# Fitting an antibody to a Shewanella thioredoxin

How does an antibody cover exposed aromatic rings while satisfying a charged arginine and polar backbone groups nearby? That was the problem posed by this site on a thiol-disulfide isomerase-like thioredoxin from Shewanella.

Our target was: MTLFRSLKLATVTLATSLILSLSAHASNFEKIPFEKTLFDQLQSQGNTVLIDVFAPWCPTCKKQQEVIGDYFAAHPDSEIKVLVVDFDEQPQWVKFFKAPRQSSLYLYKNGEQLWFSVAETREQKIFSALNSVSM

The starting antibody Fv was: VH: EVQLVESGGGLVQPGGSLRLSCAASGFTFDDYTMHWVRQAPGKGLEWVASIIVLFDITYYADSVKGRFTISADTSKNTAYLQMNSLRAEDTAVYYCAREDFDDPEITALDYWGQGTLVTVSS VL: DIQMTQSPSSLSASVGDRVTITCRASQSIHKALAWYQQKPGKAPKLLIYSASSLQSGVPSRFSGSRSGTDFTLTISSLQPEDFATYYCQQSLDILYTFGEGTKVEIK

Predicted complex (target, then binder):
């Protein structure tokens, strides 16, 4: 009985790892899965962090990542880190940021929230926010 | 007991202005998104504007953008709709409604006020 | 802009009938769909959220379902107090849209 449970757990883990690997290769900018320890480390080091509350079924979220990718293509020297909160699998971090829904975007620096939006897809608005923190 | 009480409706000429109020009680106002939804006589429901109270972030329907301004005063637990450049097609009952954003999987308007009538007529 | 096509626009049914109302979204909205009941001269009342979750205090004869972009409100056994207009509403984007409504008349 115990060995059978271990095999099922290993099978689920392998399938999950494969799915995550494919998703990572689809990005045209580095998307880092959110982890609280990493977020705290980046904040203590003075990095600017973009928090992207994302769901794969969310068309607005996909458009936002396209616009964000366009930003990094235009600003290859940007030091902004993008941490992706999984709306479905990381509800504790959705609640931590008090995100009202998927497609919430936050900019943080030095523990301070500098910008917040929901469902924003306009390039001018997103670029303006990302540029304002690089100064 | 949750209450939403709209006020400020009335008769106004085209081009005029009105300010609607939505006084909230019985819940933590900052935990909600507040909405204005209108209903023209004999017609369906139309979303007008929203404010995410905690973050002071606003959204508008295209039909009112540039003319209407939603705001909130957390010290009074009150949402407002400033309506400028009013048109005959703005004639409707205006409801305020709340959306619980503390649970992001619940995106519905779970409580509605009784509405206030705005009539725009020459 | 996400369009919600609601049908039928009206229907008549007898007490005890099963009533089905449908809404179709113009694009995927996941489960971000609510159903409201509005009686004449009254504010709308939430019945169903997240496509199929029953709001507290709503009778269990009301249910919601989803198949892709098609959403259904079902009243399993129509009661006299169910005379009302019913609206669906998408909530995927903050820019909310409603269906055109379905008026249910009791014979």

Every structure and effect on binding I describe came from computation, not experiment. HC and LC mark the antibody's heavy and light chains, each numbered sequentially; unmarked residues belong to the target.

Initially, the second HC binding loop lay against Phe116 and Val118, the third reached Phe87 and Pro100, and LC covered Trp57. Both chains met Arg101.

## HC p.Pro104Val + LC p.His30Tyr

Compared with the starting design, this candidate was predicted to reduce affinity. HC Pro104 had nestled against Phe87, Val94 and Pro100; valine met Pro91 instead, and HC Glu99 lost its salt bridge to Arg101. LC Tyr30 still touched Trp57. Perhaps proline's rigidity had shaped the loop.

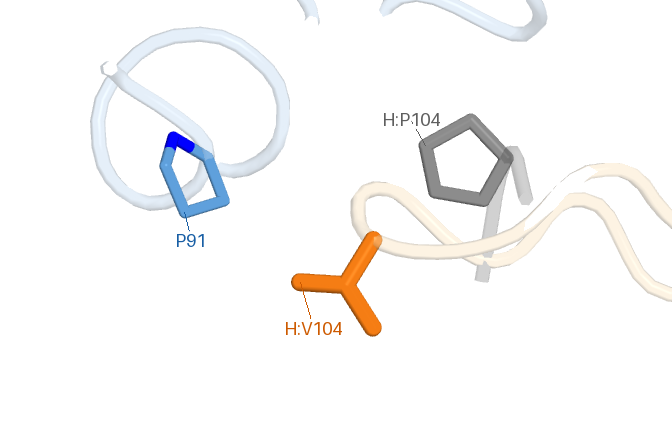
HC p.Pro104Val beside Pro91, with the old binder laid onto the new pose, the old side chain gray, the new orange and the target blue. Each close-up shows one of several predicted models, with close polar atoms joined by dashes; the discussion ignores those that don't recur across predictions.

## LC p.Leu92Tyr + LC p.Ile94Gln

This form was predicted to grip far less tightly. LC Leu92 had touched Trp57 and Pro59, and LC Ile94 had flanked Arg101. No reliable pose emerged, so crowding by tyrosine is only a guess.

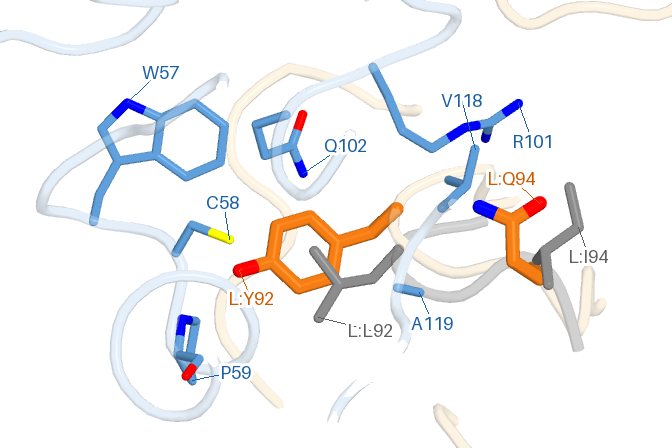
LC p.Leu92Tyr + LC p.Ile94Gln near Trp57, Pro59 and Arg101.

## LC p.Asp93Phe + LC p.Tyr96Thr

The prediction for this pair was strongly affinity-reducing. LC Asp93 had hydrogen-bonded to Thr60, and LC Tyr96 to Arg101. The new arrangement was uncertain, but phenylalanine cannot make that side-chain bond, and threonine probably lacked the reach.

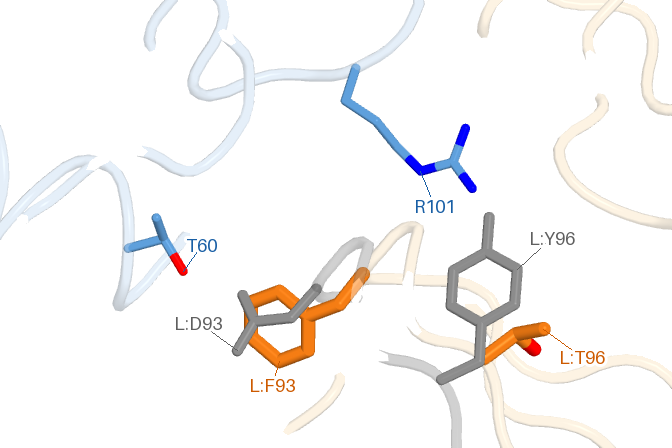
LC p.Asp93Phe + LC p.Tyr96Thr with Thr60 and Arg101.

## HC p.Phe55Arg + LC p.Ala32Leu

Here was a much worse binder, by prediction. HC Phe55 had rested on Phe116, while LC Ala32 had no stable target contact. With no trustworthy pose, I cannot separate added charge from added bulk.

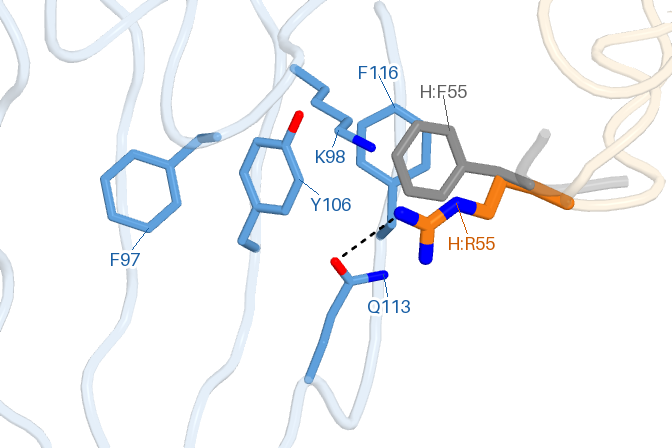
HC p.Phe55Arg near Tyr106 and Phe116.

## HC p.Phe55Ser + LC p.Asp93Tyr

If I had to sum up this prediction, it'd be far worse. The substitutions removed the ring facing Phe116 and the carboxylate bonding to Thr60. Either loss might have mattered; the new geometry was unresolved.

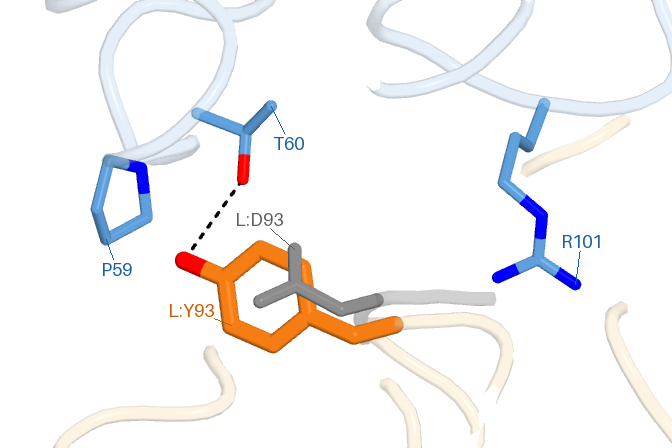
LC p.Asp93Tyr with Pro59, Thr60 and Arg101.

## HC p.Phe101Pro + LC p.Leu92Phe

For predicted binding, this pair was highly detrimental. HC Phe101 had covered Lys98 and Pro100. Proline may have distorted that loop, or LC Phe92 crowded Trp57, but there was no dependable pose to check.

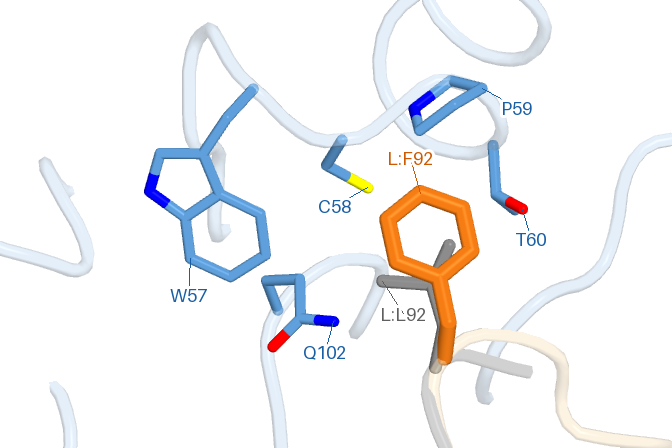
LC p.Leu92Phe laid onto the earlier pose, near Trp57 and Pro59.

## LC p.Asp93Asn + LC p.Ile94Leu

Against the current lead, still the starting design, these substitutions were predicted to reduce affinity. LC Leu94 kept Arg101 and added Val118, but LC Asn93 lost the Thr60 hydrogen bond, and LC Tyr96 stopped leaning on Arg101. Thr60 may have preferred a charged acceptor.

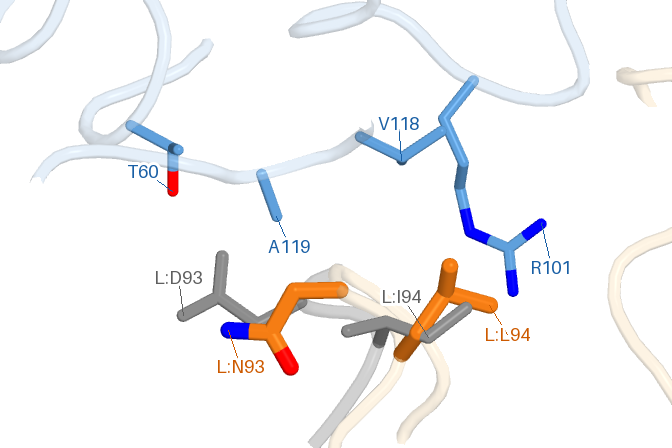
LC p.Asp93Asn + LC p.Ile94Leu with Thr60, Arg101 and Val118.

## HC p.Ile57Val + LC p.Leu92Ile

This form was predicted to grip more tightly, and became the current lead. HC Val57 retained Phe116. LC Ile92 kept Trp57, left Pro59, and moved its backbone hydrogen bond from Arg101 to Gln102.

Elsewhere, HC Leu54 replaced HC Phe101 against Lys98, HC Phe55 reached Tyr106, and HC Asp102 formed a salt bridge with Lys95. Small changes in hydrophobic shape apparently resettled the interface, though neither substitution was tested alone.

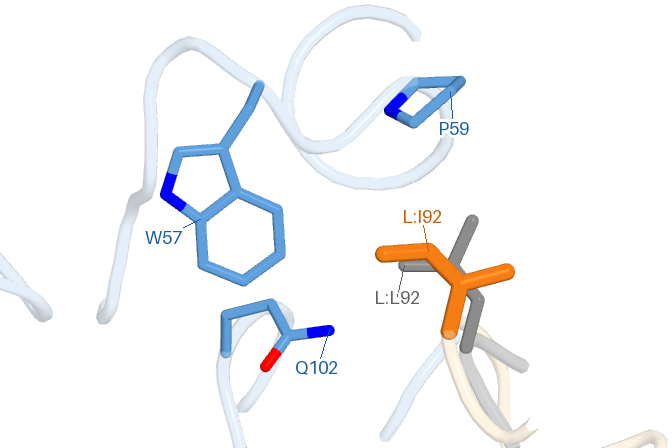
LC p.Leu92Ile with Trp57, Pro59 and Gln102.

## HC p.Ile52Ala + LC p.Ile94Val

The computed verdict on this pair was sharply affinity-reducing. HC Ile52 had spanned Pro100 and Val118; alanine held neither, presumably being too short. LC Val94 firmed up faint contacts with Arg101 and Ala119, but the Lys95 salt bridge disappeared.

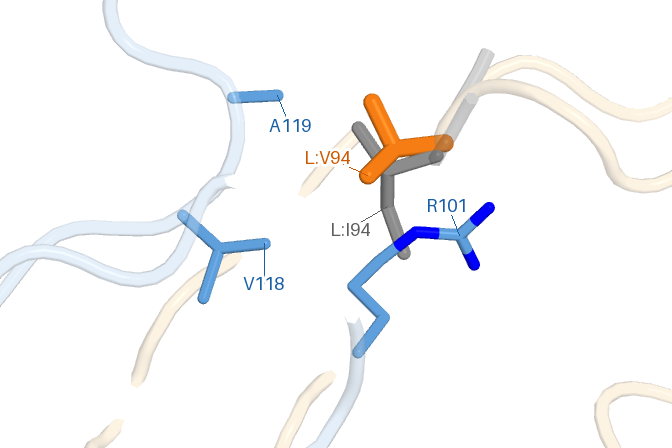
LC p.Ile94Val with Arg101, Val118 and Ala119.

## HC p.Phe55Tyr + LC p.His30Met

This candidate was modelled as a much worse binder. It added a hydroxyl to the ring facing Tyr106 and Phe116, and replaced the ring against Trp57 with a flexible chain. No convincing pose emerged to explain the result.

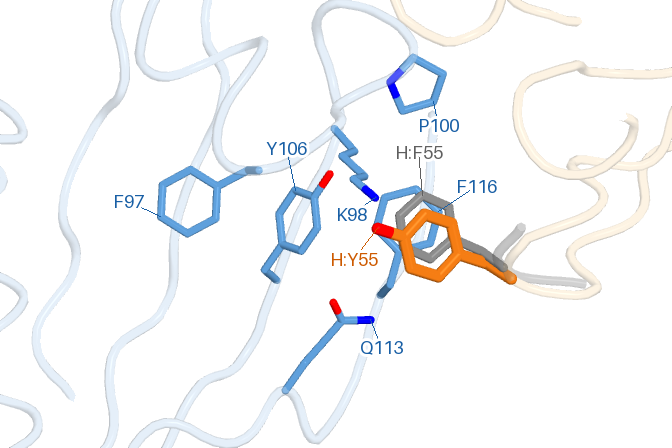
HC p.Phe55Tyr laid onto the earlier pose, near Tyr106 and Phe116.

## HC p.Pro104Trp + LC p.His30Phe

In two words, the prediction was far worse. Like valine earlier, HC Trp104 left Phe87 and Val94 for Pro91. The salt bridges to Arg101 and Lys95 vanished, while LC Phe30 kept Trp57. Again, I suspect the loop needed proline.

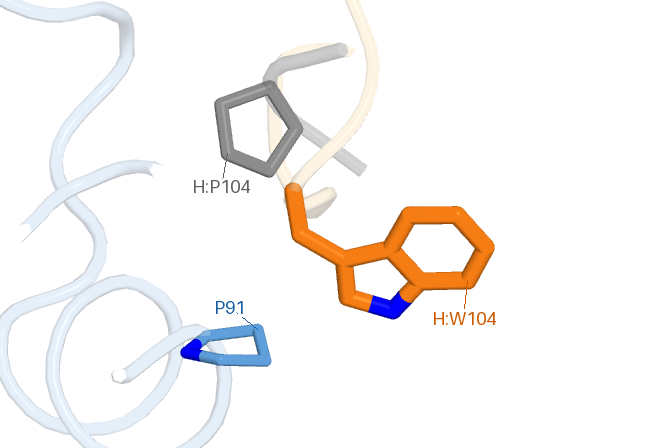
HC p.Pro104Trp beside Pro91, with the old binder laid onto the new pose.

## HC p.Phe55Arg + LC p.Ile92Leu

For modelled binding, this combination was very detrimental. LC Leu92 kept isoleucine's contacts. HC Arg55 retained Phe116 and hydrogen-bonded to Gln113 and the Phe97 backbone, but left Tyr106. Other HC contacts with Val118, Lys98 and Lys95 were lost, and the new bonds apparently could not compensate.

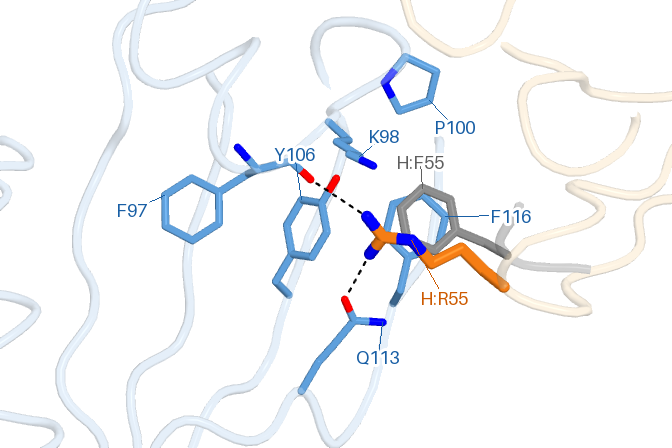
HC p.Phe55Arg with Phe97, Gln113 and Phe116.

## HC p.Ile52Asn + LC p.Ile92Trp

Compared with the current lead, this pair was predicted to reduce affinity greatly. It put a polar amide where isoleucine had met Pro100 and Val118, and a bulky ring by Trp57. Both were plausible mismatches, though the pose was unreliable.

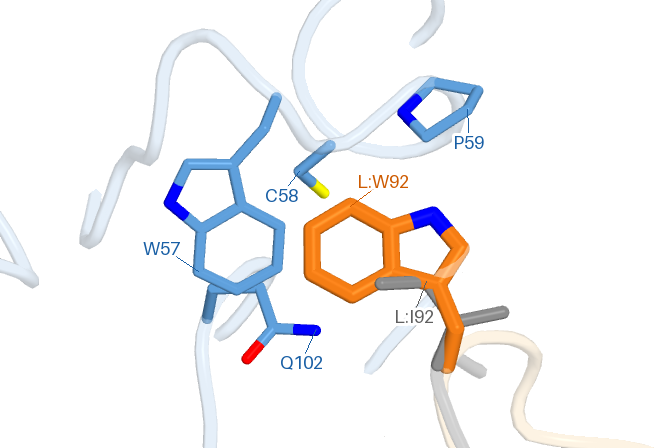
LC p.Ile92Trp laid onto the earlier pose, near Trp57 and Gln102.

## HC p.Phe55Thr + LC p.Gln27Lys

This form was expected to grip far less tightly. LC Gln27 had made no lasting target contact, so I suspect the loss of the HC ring against Tyr106 and Phe116. No credible pose confirmed that.

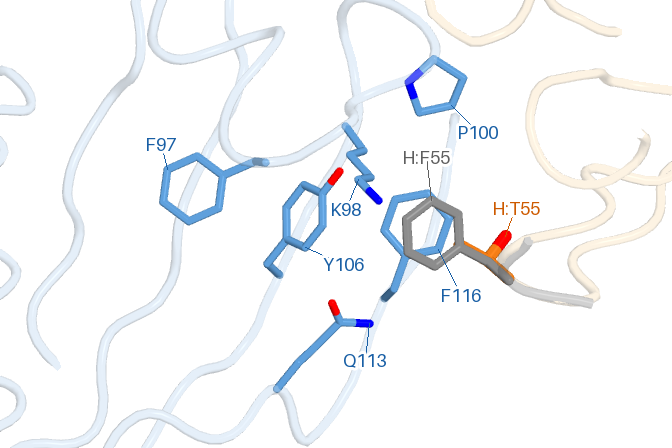
HC p.Phe55Thr laid onto the earlier pose, near Tyr106 and Phe116.

## HC p.Phe55Tyr + HC p.Glu105Tyr

The prediction here was affinity-enhancing, and both substitutions joined the current lead. HC Tyr55 kept its ring against Tyr106 and Phe116 while adding hydrogen bonds to Tyr106 and the backbones of Phe97 and Lys98. Where HC Glu105 had only grazed Phe87, tyrosine lay against Phe87 and Pro91 and bonded to the Phe87 backbone.

Tyrosine seemed to suit these patches, where nonpolar surface adjoins polar backbone. Yet HC p.Phe55Tyr had fared badly alongside LC p.His30Met, so its partner mattered, and I cannot credit either tyrosine alone.

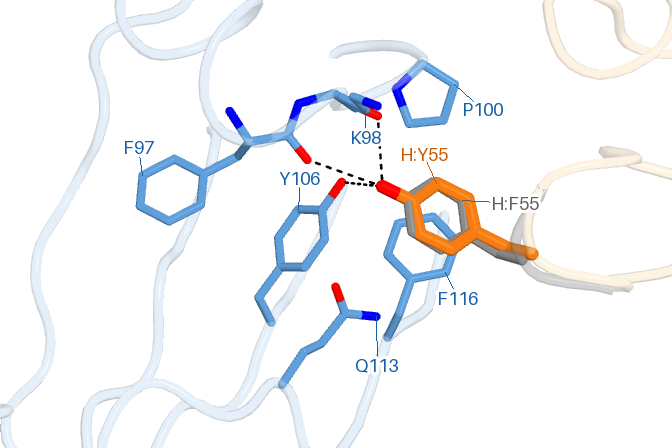
HC p.Phe55Tyr with Phe97, Lys98, Tyr106 and Phe116.

## HC p.Phe101Trp + HC p.Thr107Met

This was, by prediction, a roughly neutral change, and was not kept. HC Trp101 retained Pro100 and added Lys98, while HC Met107 pressed on Arg101, which threonine had only brushed. Those gains were perhaps offset as HC Pro104 lost Val94 and Pro100, and HC Tyr59 its packing against Val118.

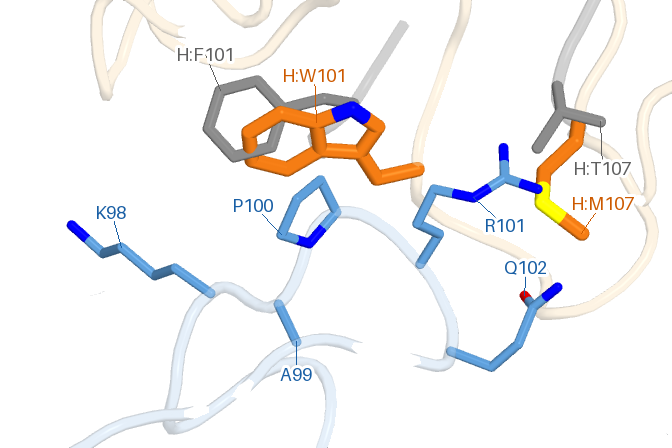
HC p.Phe101Trp + HC p.Thr107Met with Lys98, Pro100 and Arg101.

## HC p.Tyr55Pro + HC p.Thr107Asn

My one word for this prediction would be worse. HC Asn107 met Arg101 and bonded to the Pro100 backbone. But HC Pro55 kept only Phe116, surrendering all of tyrosine's hydrogen bonds, and HC Leu54 left Lys98. Those losses probably outweighed the gains.

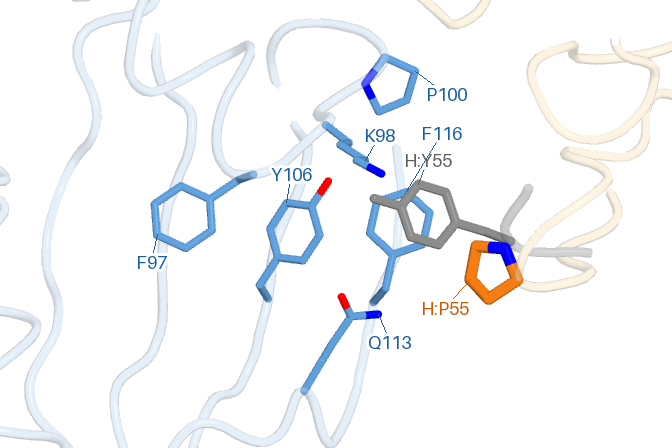
HC p.Tyr55Pro with Phe97, Tyr106 and Phe116.

## HC p.Phe55Tyr + HC p.Ile57Val + HC p.Glu105Tyr + LC p.Leu92Ile

The best design carried these four substitutions. Its interface was confidently modelled, and it was predicted to bind far better than the start.

Its sequence was: VH: EVQLVESGGGLVQPGGSLRLSCAASGFTFDDYTMHWVRQAPGKGLEWVASIIVLYDVTYYADSVKGRFTISADTSKNTAYLQMNSLRAEDTAVYYCAREDFDDPYITALDYWGQGTLVTVSS VL: DIQMTQSPSSLSASVGDRVTITCRASQSIHKALAWYQQKPGKAPKLLIYSASSLQSGVPSRFSGSRSGTDFTLTISSLQPEDFATYYCQQSIDILYTFGEGTKVEIK

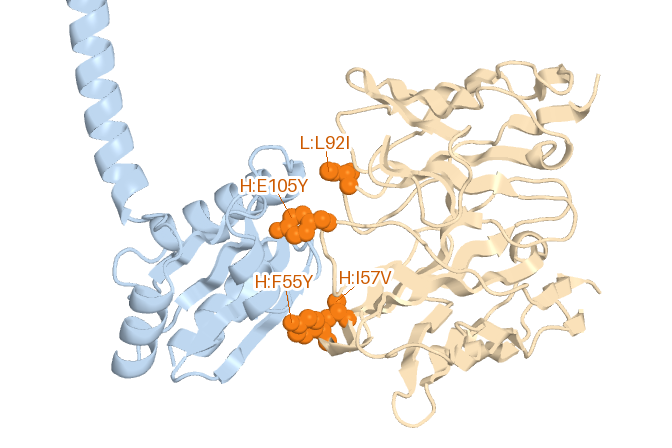
The final complex, with the target pale blue, the binder pale orange and the changed side chains as orange spheres.

So what did this target want? The predictions favored rings that also form hydrogen bonds: HC Tyr55 by Tyr106 and Phe116, and HC Tyr105 by Phe87. They favored branched hydrophobic side chains, with HC Ile52 on Val118, HC Val57 on Phe116, and LC Ile92 sharing Trp57 with LC His30. They also favored keeping the rigid HC Pro104, and the hydrogen bonds from LC Asp93 to Thr60 and LC Tyr96 to Arg101.

Although every substitution was tested in a pair, the predictions argued against aromatic bulk at LC position 92, small or polar residues at HC position 52, losing the aromatic ring at HC position 55, and replacing HC Pro104 or LC Asp93.